# Designing an antibody Fv against a DUF6457 domain-containing protein

The target, a DUF6457 domain-containing protein from Micrococcales: MGGCPRAGPPPGRGCGTGARRHPGRQQEATMTNLERWVDALASDLDLDPEVVDIGALLDLARDAAHGIERPAAPLTTFVAGYVAGLAAHDGSGRTVQDVLDRTAELALAWTPEPELPGTAAQAETQD

The starting Fv, with heavy and light chains each numbered sequentially: VH: QVQLVQSGAEVKKPGSSVKVSCKASGGTFSSPGTSWVRQAPGQGLEWMGGIYEFFGLTNYAQKFQGRVTITADESTSTAYMELSSLRSEDTAVYYCARRLGRGRTRNAFDVWGQGTMVTVSS VL: QSVLTQPPSVSGAPGQRVTISCTGGNSNIGGGNAVHWYQQLPGAAPKLLIYGNTNRPSGVPDRFSGSQSGTSASLAITGLQADDEADYYCQSRDRLSARKFFGGGTQLTVL

Predicted structure:
Amino acid sequence: MGGCPRAGPPPGRGCGTGARRHPGRQQEATMTNLERWVDALASDLDLDPEVVDIGALLDLARDAAHGIERPAAPLTTFVAGYVAGLAAHDGSGRTVQDVLDRTAELALAWTPEPELPGTAAQAETQD
Amino acid sequence: QVQLVQSGAEVKKPGSSVKVSCKASGGTFSSPGTSWVRQAPGQGLEWMGGIYEFFGLTNYAQKFQGRVTITADESTSTAYMELSSLRSEDTAVYYCARRLGRGRTRNAFDVWGQGTMVTVSS
Amino acid sequence: QSVLTQPPSVSGAPGQRVTISCTGGNSNIGGGNAVHWYQQLPGAAPKLLIYGNTNRPSGVPDRFSGSQSGTSASLAITGLQADDEADYYCQSRDRLSARKFFGGGTQLTVL
């Protein structure tokens, strides 16, 4: 009886982590677990796991969350991955890392729209 | 310019644990990631593991899996490394270091703490 | 055994050039992972000397240079000075596991 994908015993049967049984570990995500997930996902979707640089994607997600807002992280990583996939076949020579780096630059250069433009008209519409 | 300041030297008995702290000061940016590197007397640098503080995500060298725990408290800008079941071979200077965290150079360590000597002896 | 292999020692006279090699494999240097170099003066913490194969941080003089080819990288030091006497480490990572490794270190002696 492995995970919880089927009807099984109630909670406490080892589904998920044993976080409450391992003080000091239950609040950490680990790279090892992410590696296993990426391997499983790549196997199911017929993707070479070598194309997935977990660390670089995490840095991009952080940059998007800080540069725009937290929900931008999944949007940004999806767009970067899609563009990287297209670039693999468009003859440009762009690598996955090239796309990730460019995307990170854009996220970090993002200027939030001012609450309103700093003109008198904008200040009046704010009030 | 970020500075990393570590807790002081420790003398420990075999079988005990040690927890070393690493406090960042002088910066206002989110941490891109903190690693721990040790150096036994007369030996080279050995990467032990690291944490991506933003995600609470840890990555440990296989050699230390199960004995090392790396944590961070972003409210105090402090990372911690705890090494359990100490042996005489764990006698070393323990450094914390920060990653650059961007571009193709993201895994370089550009800021280092001063080091913490941990001596394990009976 | 270090994943990255460096010579244990090199030496040179003041004003001369030395090189320090760092040899890895296809899963690290040969897989497109950058090599970073650190200088460790006696009794001091390591200091970033070269990053991303070839880049110098502010304050590192241009007589230090890095290069990479295939599964190997090299640090070159020209115009050797007495205070270059230190240990030098290369560093890279395994792309799949994202684990990091240092070379075994090279002791530079200035004669």

Every structure and binding outcome here is a computational prediction, not a measurement.

## Light CDR3 and heavy CDR2

Problem: Does light A98S favour or disfavour binding to the target?

Solution: It is predicted to favour binding, and this variant becomes the incumbent, the design to beat. In CDR3, light A98 grazes target M31 and E35, while serine grazes only M31. Heavy R106 also stops packing on target D59. These contacts do not explain the gain.

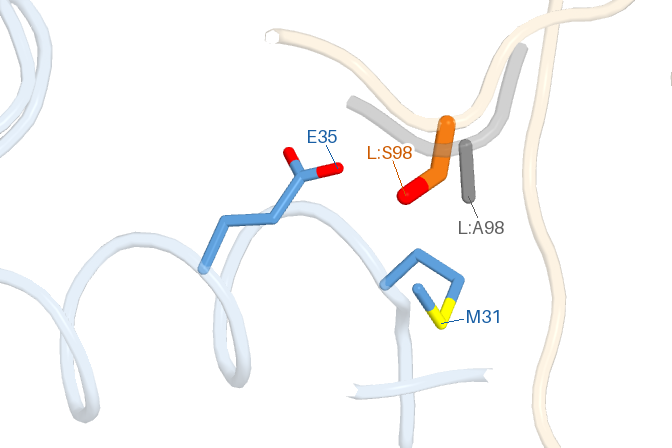
Light A98S beside target M31 and E35, with the old side chain gray, the new one orange and target residues blue. Dashes in these pictures mark polar contacts in a single prediction; the text goes by what most predictions agree on, which may be fewer bonds.

Problem: Does heavy F55Y/L57A outperform the incumbent?

Solution: No, it is predicted to do far worse. In CDR2, heavy F55 packs on target L58 and R62, and heavy L57 on target A29, T30, M31 and L34. The variant cannot be placed with confidence. Adding a hydroxyl and shortening the leucine may spoil this largely nonpolar fit, but the round cannot separate the swaps.

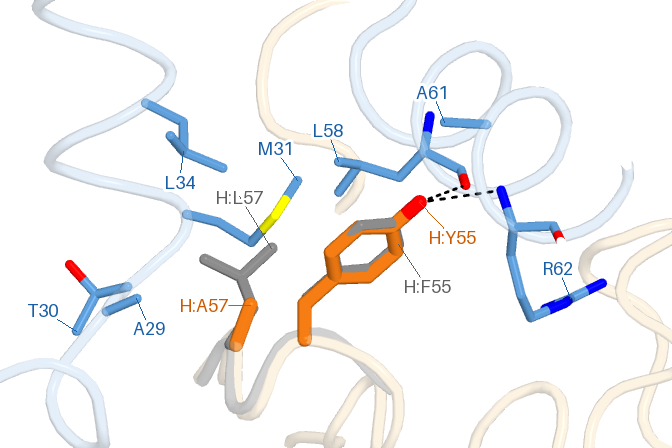
Heavy F55Y/L57A with target A29, T30, M31, L34, L58, A61 and R62.

Problem: Up, down or flat: how does light R95K affect binding?

Solution: Flat, by prediction, so the incumbent stays. Light R95 only brushes target E50 and D53. Lysine hydrogen-bonds to the E50 backbone and packs on D53. Both side chains are positive, which may make them interchangeable beside these acids.

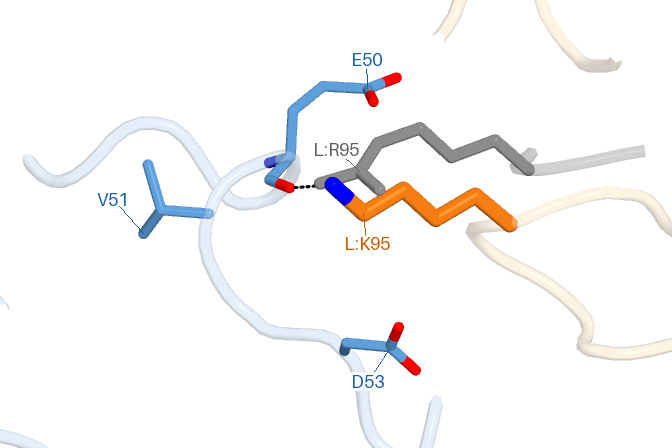
Light R95K near target E50, V51 and D53.

## Charges on heavy CDR1 and light CDR3

Problem: Does heavy S30D/T105S improve binding, or is it a liability?

Solution: It improves predicted binding, and both swaps carry forward. Heavy S30, in CDR1, has no stable contact, whereas aspartate forms a salt bridge with target R62 and both hydrogen-bonds to and packs on target H66. Heavy 105, in CDR3, has no lasting contact either way.

Elsewhere, heavy R99 loses its like-charge approach to target R62, heavy G101 loses its hydrogen bond to that arginine, and heavy R106 packs on target D59 again. Pairing R62 with an acid plausibly helps, though neither swap is tested alone.

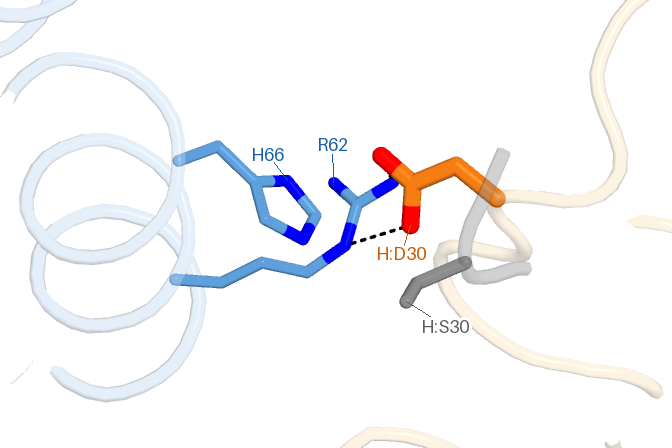
Heavy S30D with target R62 and H66.

Problem: Is binding favoured or disfavoured by light L96R?

Solution: Favoured, in the model, and the swap joins the incumbent. Light L96 merely packs on target E50. Arginine keeps that packing, adds target P49, and forms salt bridges with target D39 and E50. A long, positive side chain seems to suit this acidic patch, even though heavy D30 loses its hydrogen bond to target H66.

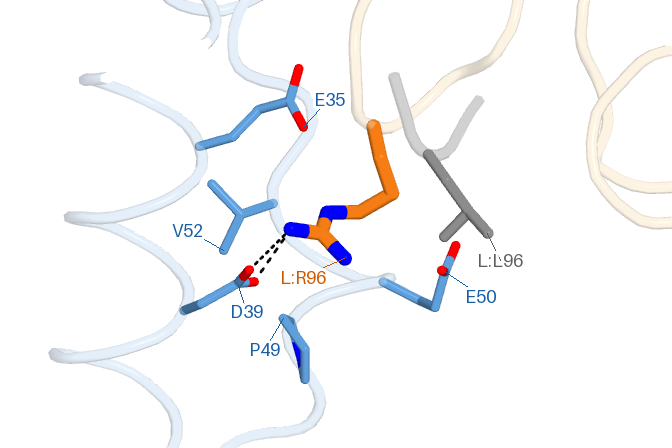
Light L96R among target E35, D39, P49, E50 and V52.

Problem: Is it correct that heavy D30N with light R96I outperforms the incumbent?

Solution: No, predicted binding is far worse. Heavy N30 hydrogen-bonds to target R62 and H66 but lacks the salt bridge. Light I96 only packs on target E50, giving up both of the arginine's bridges. Neutral contacts appear to be poor substitutes for charge pairs, although each swap's share is unknown.

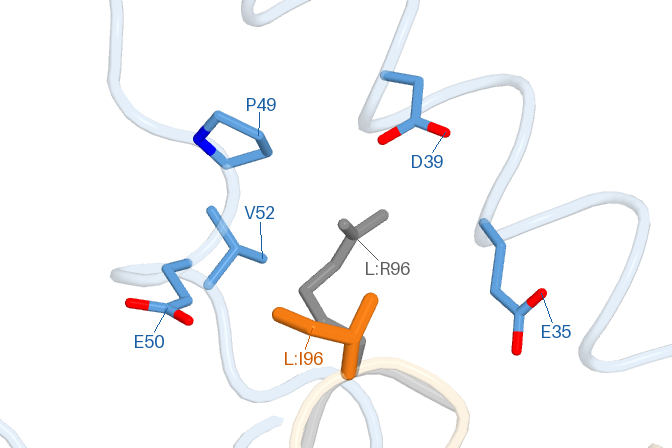
Light R96I among target E35, D39, P49, E50 and V52.

## The aromatics of heavy CDR2 and the heavy CDR3 loop

Problem: Does heavy F54Y/G103S send binding up, down or leave it flat?

Solution: The prediction is down. Like phenylalanine, heavy Y54 packs on target R62, A65, H66 and R70, and it adds a hydrogen bond to R70. Heavy 103 skims target D101 as either glycine or serine, and light S97 gains a backbone hydrogen bond to target E35. The contacts leave the loss unexplained: extra hydrogen bonds do not guarantee a better design.

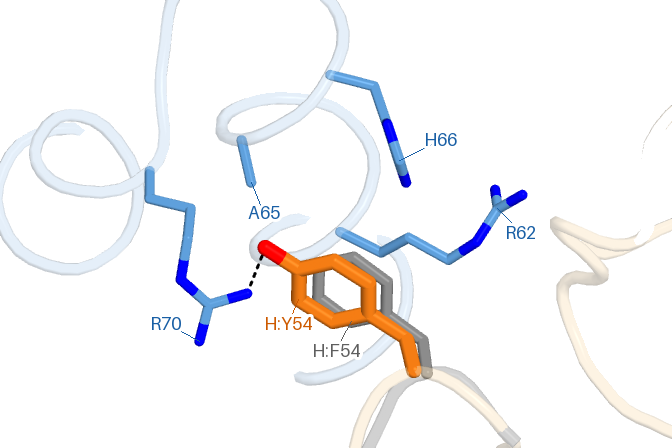
Heavy F54Y against target R62, A65, H66 and R70.

Problem: Is heavy F55E/G103N an improvement or a liability?

Solution: It is predicted to be a large liability. Heavy 55 trades packing on target L58 for a salt bridge with target R62, and heavy 103 loses its faint touch on target D101. Heavy D30 loses its own bridge to R62, so the two acids may compete. Heavy P32 and F54 also lose some packing. New bridges, from heavy R106 to target D63 and light R99 to target E35, evidently do not compensate.

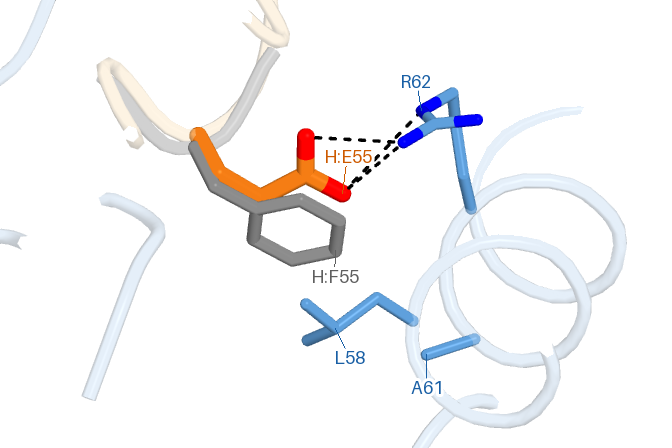
Heavy F55E near target L58, A61 and R62.

Problem: Does heavy Y52M favour or disfavour binding?

Solution: It disfavours binding in the model. Both side chains pack on target L58, and heavy S31 gains a backbone hydrogen bond to target R62. The contacts show no clear cause, though flexible methionine may fill the space less well than tyrosine.

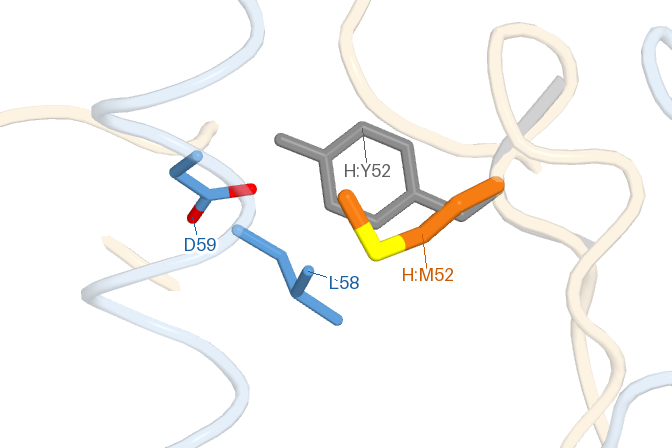
Heavy Y52M near target L58 and D59, with the old binder laid onto the new pose.

Problem: Does heavy G103N on its own beat the incumbent?

Solution: No, it is expected to underperform. Glycine skims target D101, and asparagine skims target Q97 and D101, so the contacts say little. Perhaps the loop needs glycine's backbone freedom, which would also fit the G103S round. The drop is smaller than with heavy F55E/G103N, suggesting that F55E carries its own cost.

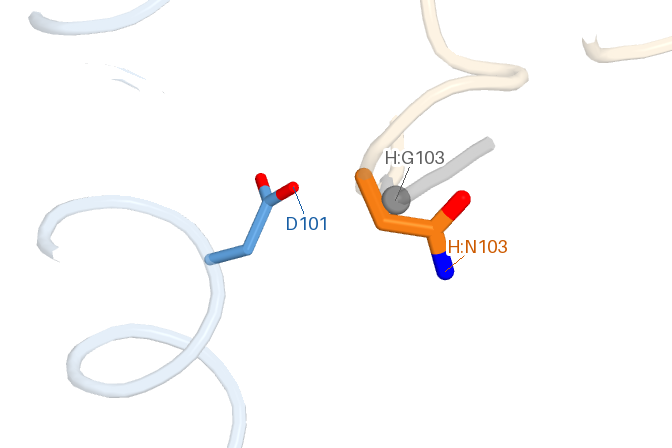
Heavy G103N near target D101, with the old binder laid onto the new pose.

Problem: Up, down or flat for binding with heavy R106Y?

Solution: Down, as computed. Heavy R106 packs on target A56 and forms salt bridges with target D59 and D101, while tyrosine holds no stable contact. Heavy R102 also loses its bridge to target D63, though heavy R104 gains packing on target Q97. A neutral ring cannot balance these acids, which probably explains the decline.

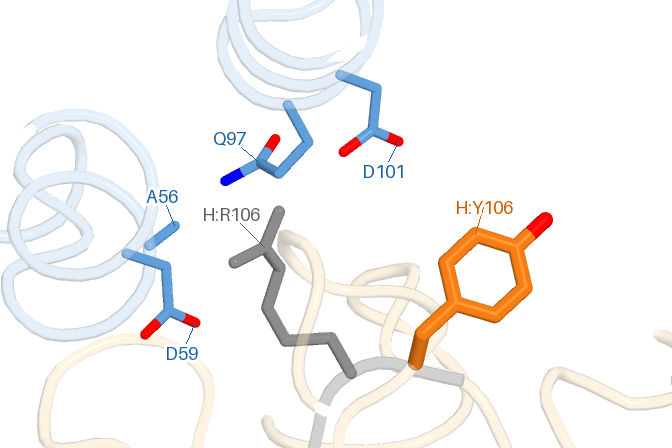
Heavy R106Y with target A56, D59, Q97 and D101.

## The nonpolar patch and the acids around it

Problem: Does heavy Y52F with light R96K improve binding, or is it a liability?

Solution: It is a predicted liability. Heavy F52 keeps the packing on target L58 and adds target M31 and G55. Light K96 keeps the bridge to target D39 and the packing on P49, but loses E50. Arginine's broader charged group may be needed to span both acids, though the missing tyrosine hydroxyl could also matter.

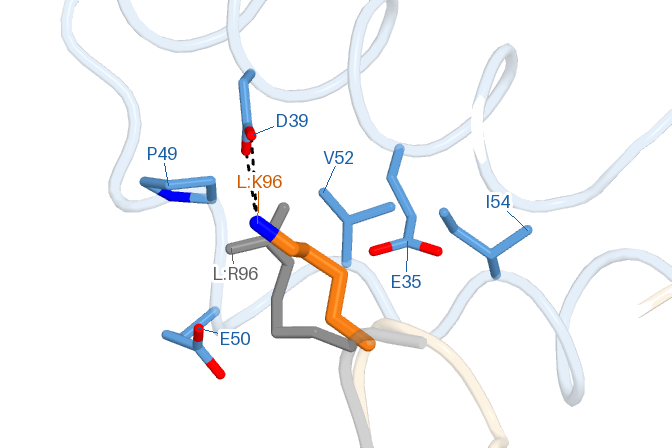
Light R96K among target E35, D39, P49, E50, V52 and I54.

Problem: Is heavy L57I favourable or unfavourable for binding?

Solution: Neither, by prediction, and leucine stays. Isoleucine still packs on target A29, T30 and L34 but loses M31 and L58, while heavy F55 gains target A61. Similar nonpolar bulk seems to be enough here.

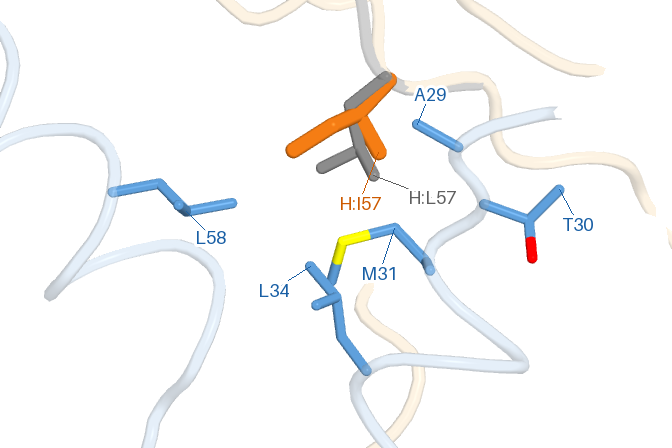
Heavy L57I against target A29, T30, M31, L34 and L58.

Problem: Would heavy F54S/R106Y outperform the incumbent?

Solution: No, it is modelled as far worse. Heavy S54 keeps only target R62, losing A65, H66 and R70. Heavy Y106 packs on target A56 and D59 without salt bridges, and heavy P32 stops packing on target R62. The fall exceeds that of R106Y alone, which suggests the ring at heavy 54 matters too.

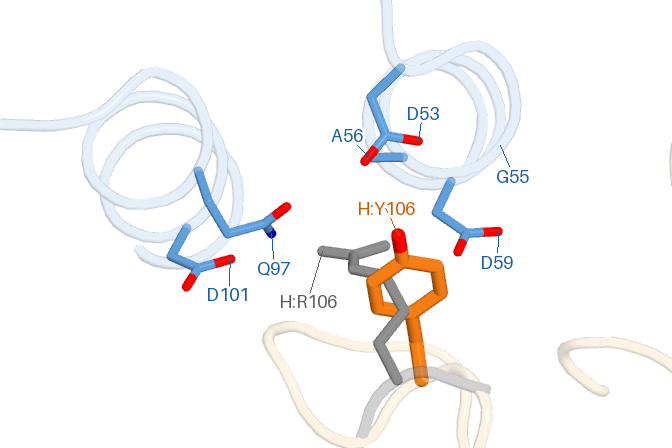
Heavy R106Y with target D53, G55, A56, D59, Q97 and D101.

Problem: Which way does heavy Y52Q move binding: up, down or flat?

Solution: Sharply down, in the prediction. Glutamine replaces packing on target L58 with a hydrogen bond to its backbone, and the pose shifts. Heavy T58 loses hydrogen bonds to target E28 and A29, heavy P32 moves from target R62 to D59, and heavy F55 gains target A61. Taken with the methionine and phenylalanine variants, this suggests that tyrosine helps seat the loop.

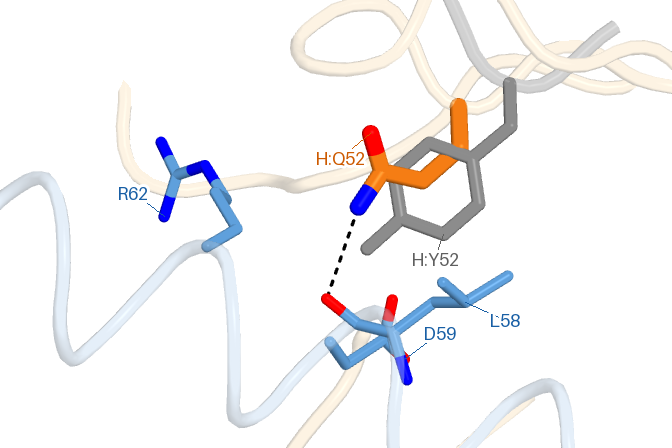
Heavy Y52Q near target L58, D59 and R62.

## The whole interface

The best design carries heavy S30D/T105S and light L96R/A98S. It is predicted to bind far better than the start, with moderate confidence in the interface.

Its sequence: VH: QVQLVQSGAEVKKPGSSVKVSCKASGGTFDSPGTSWVRQAPGQGLEWMGGIYEFFGLTNYAQKFQGRVTITADESTSTAYMELSSLRSEDTAVYYCARRLGRGRSRNAFDVWGQGTMVTVSS VL: QSVLTQPPSVSGAPGQRVTISCTGGNSNIGGGNAVHWYQQLPGAAPKLLIYGNTNRPSGVPDRFSGSQSGTSASLAITGLQADDEADYYCQSRDRRSSRKFFGGGTQLTVL

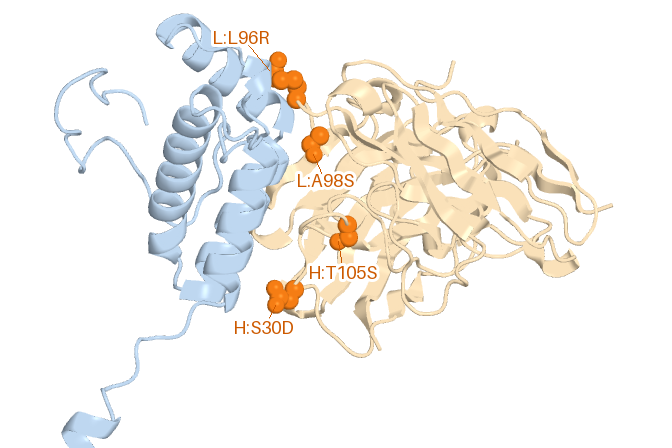
The final complex, with the target pale blue, the binder pale orange and side chains that differ from the start as orange spheres.

The predictions favour matching the target's charges: arginine at light 96 for target D39 and E50, arginine at heavy 106 for target D59 and D101, and probably aspartate at heavy 30 for target R62. Heavy R99, heavy R102 and light R93 pair with target D59, D63 and D53 respectively, but are not varied.

They also favour bulky packing from heavy CDR2: Y52 and F55 on target L58, F54 along the target helix from R62 to R70, and leucine or isoleucine at heavy 57 against target A29, T30 and L34. Beside these, heavy T58 hydrogen-bonds to the target backbone at A29 and M31.

The models argue against removing the paired charges, trading the CDR2 rings for small or polar side chains, and replacing heavy G103. A new hydrogen bond or salt bridge is not expected to pay when it displaces packing or an existing charge pair.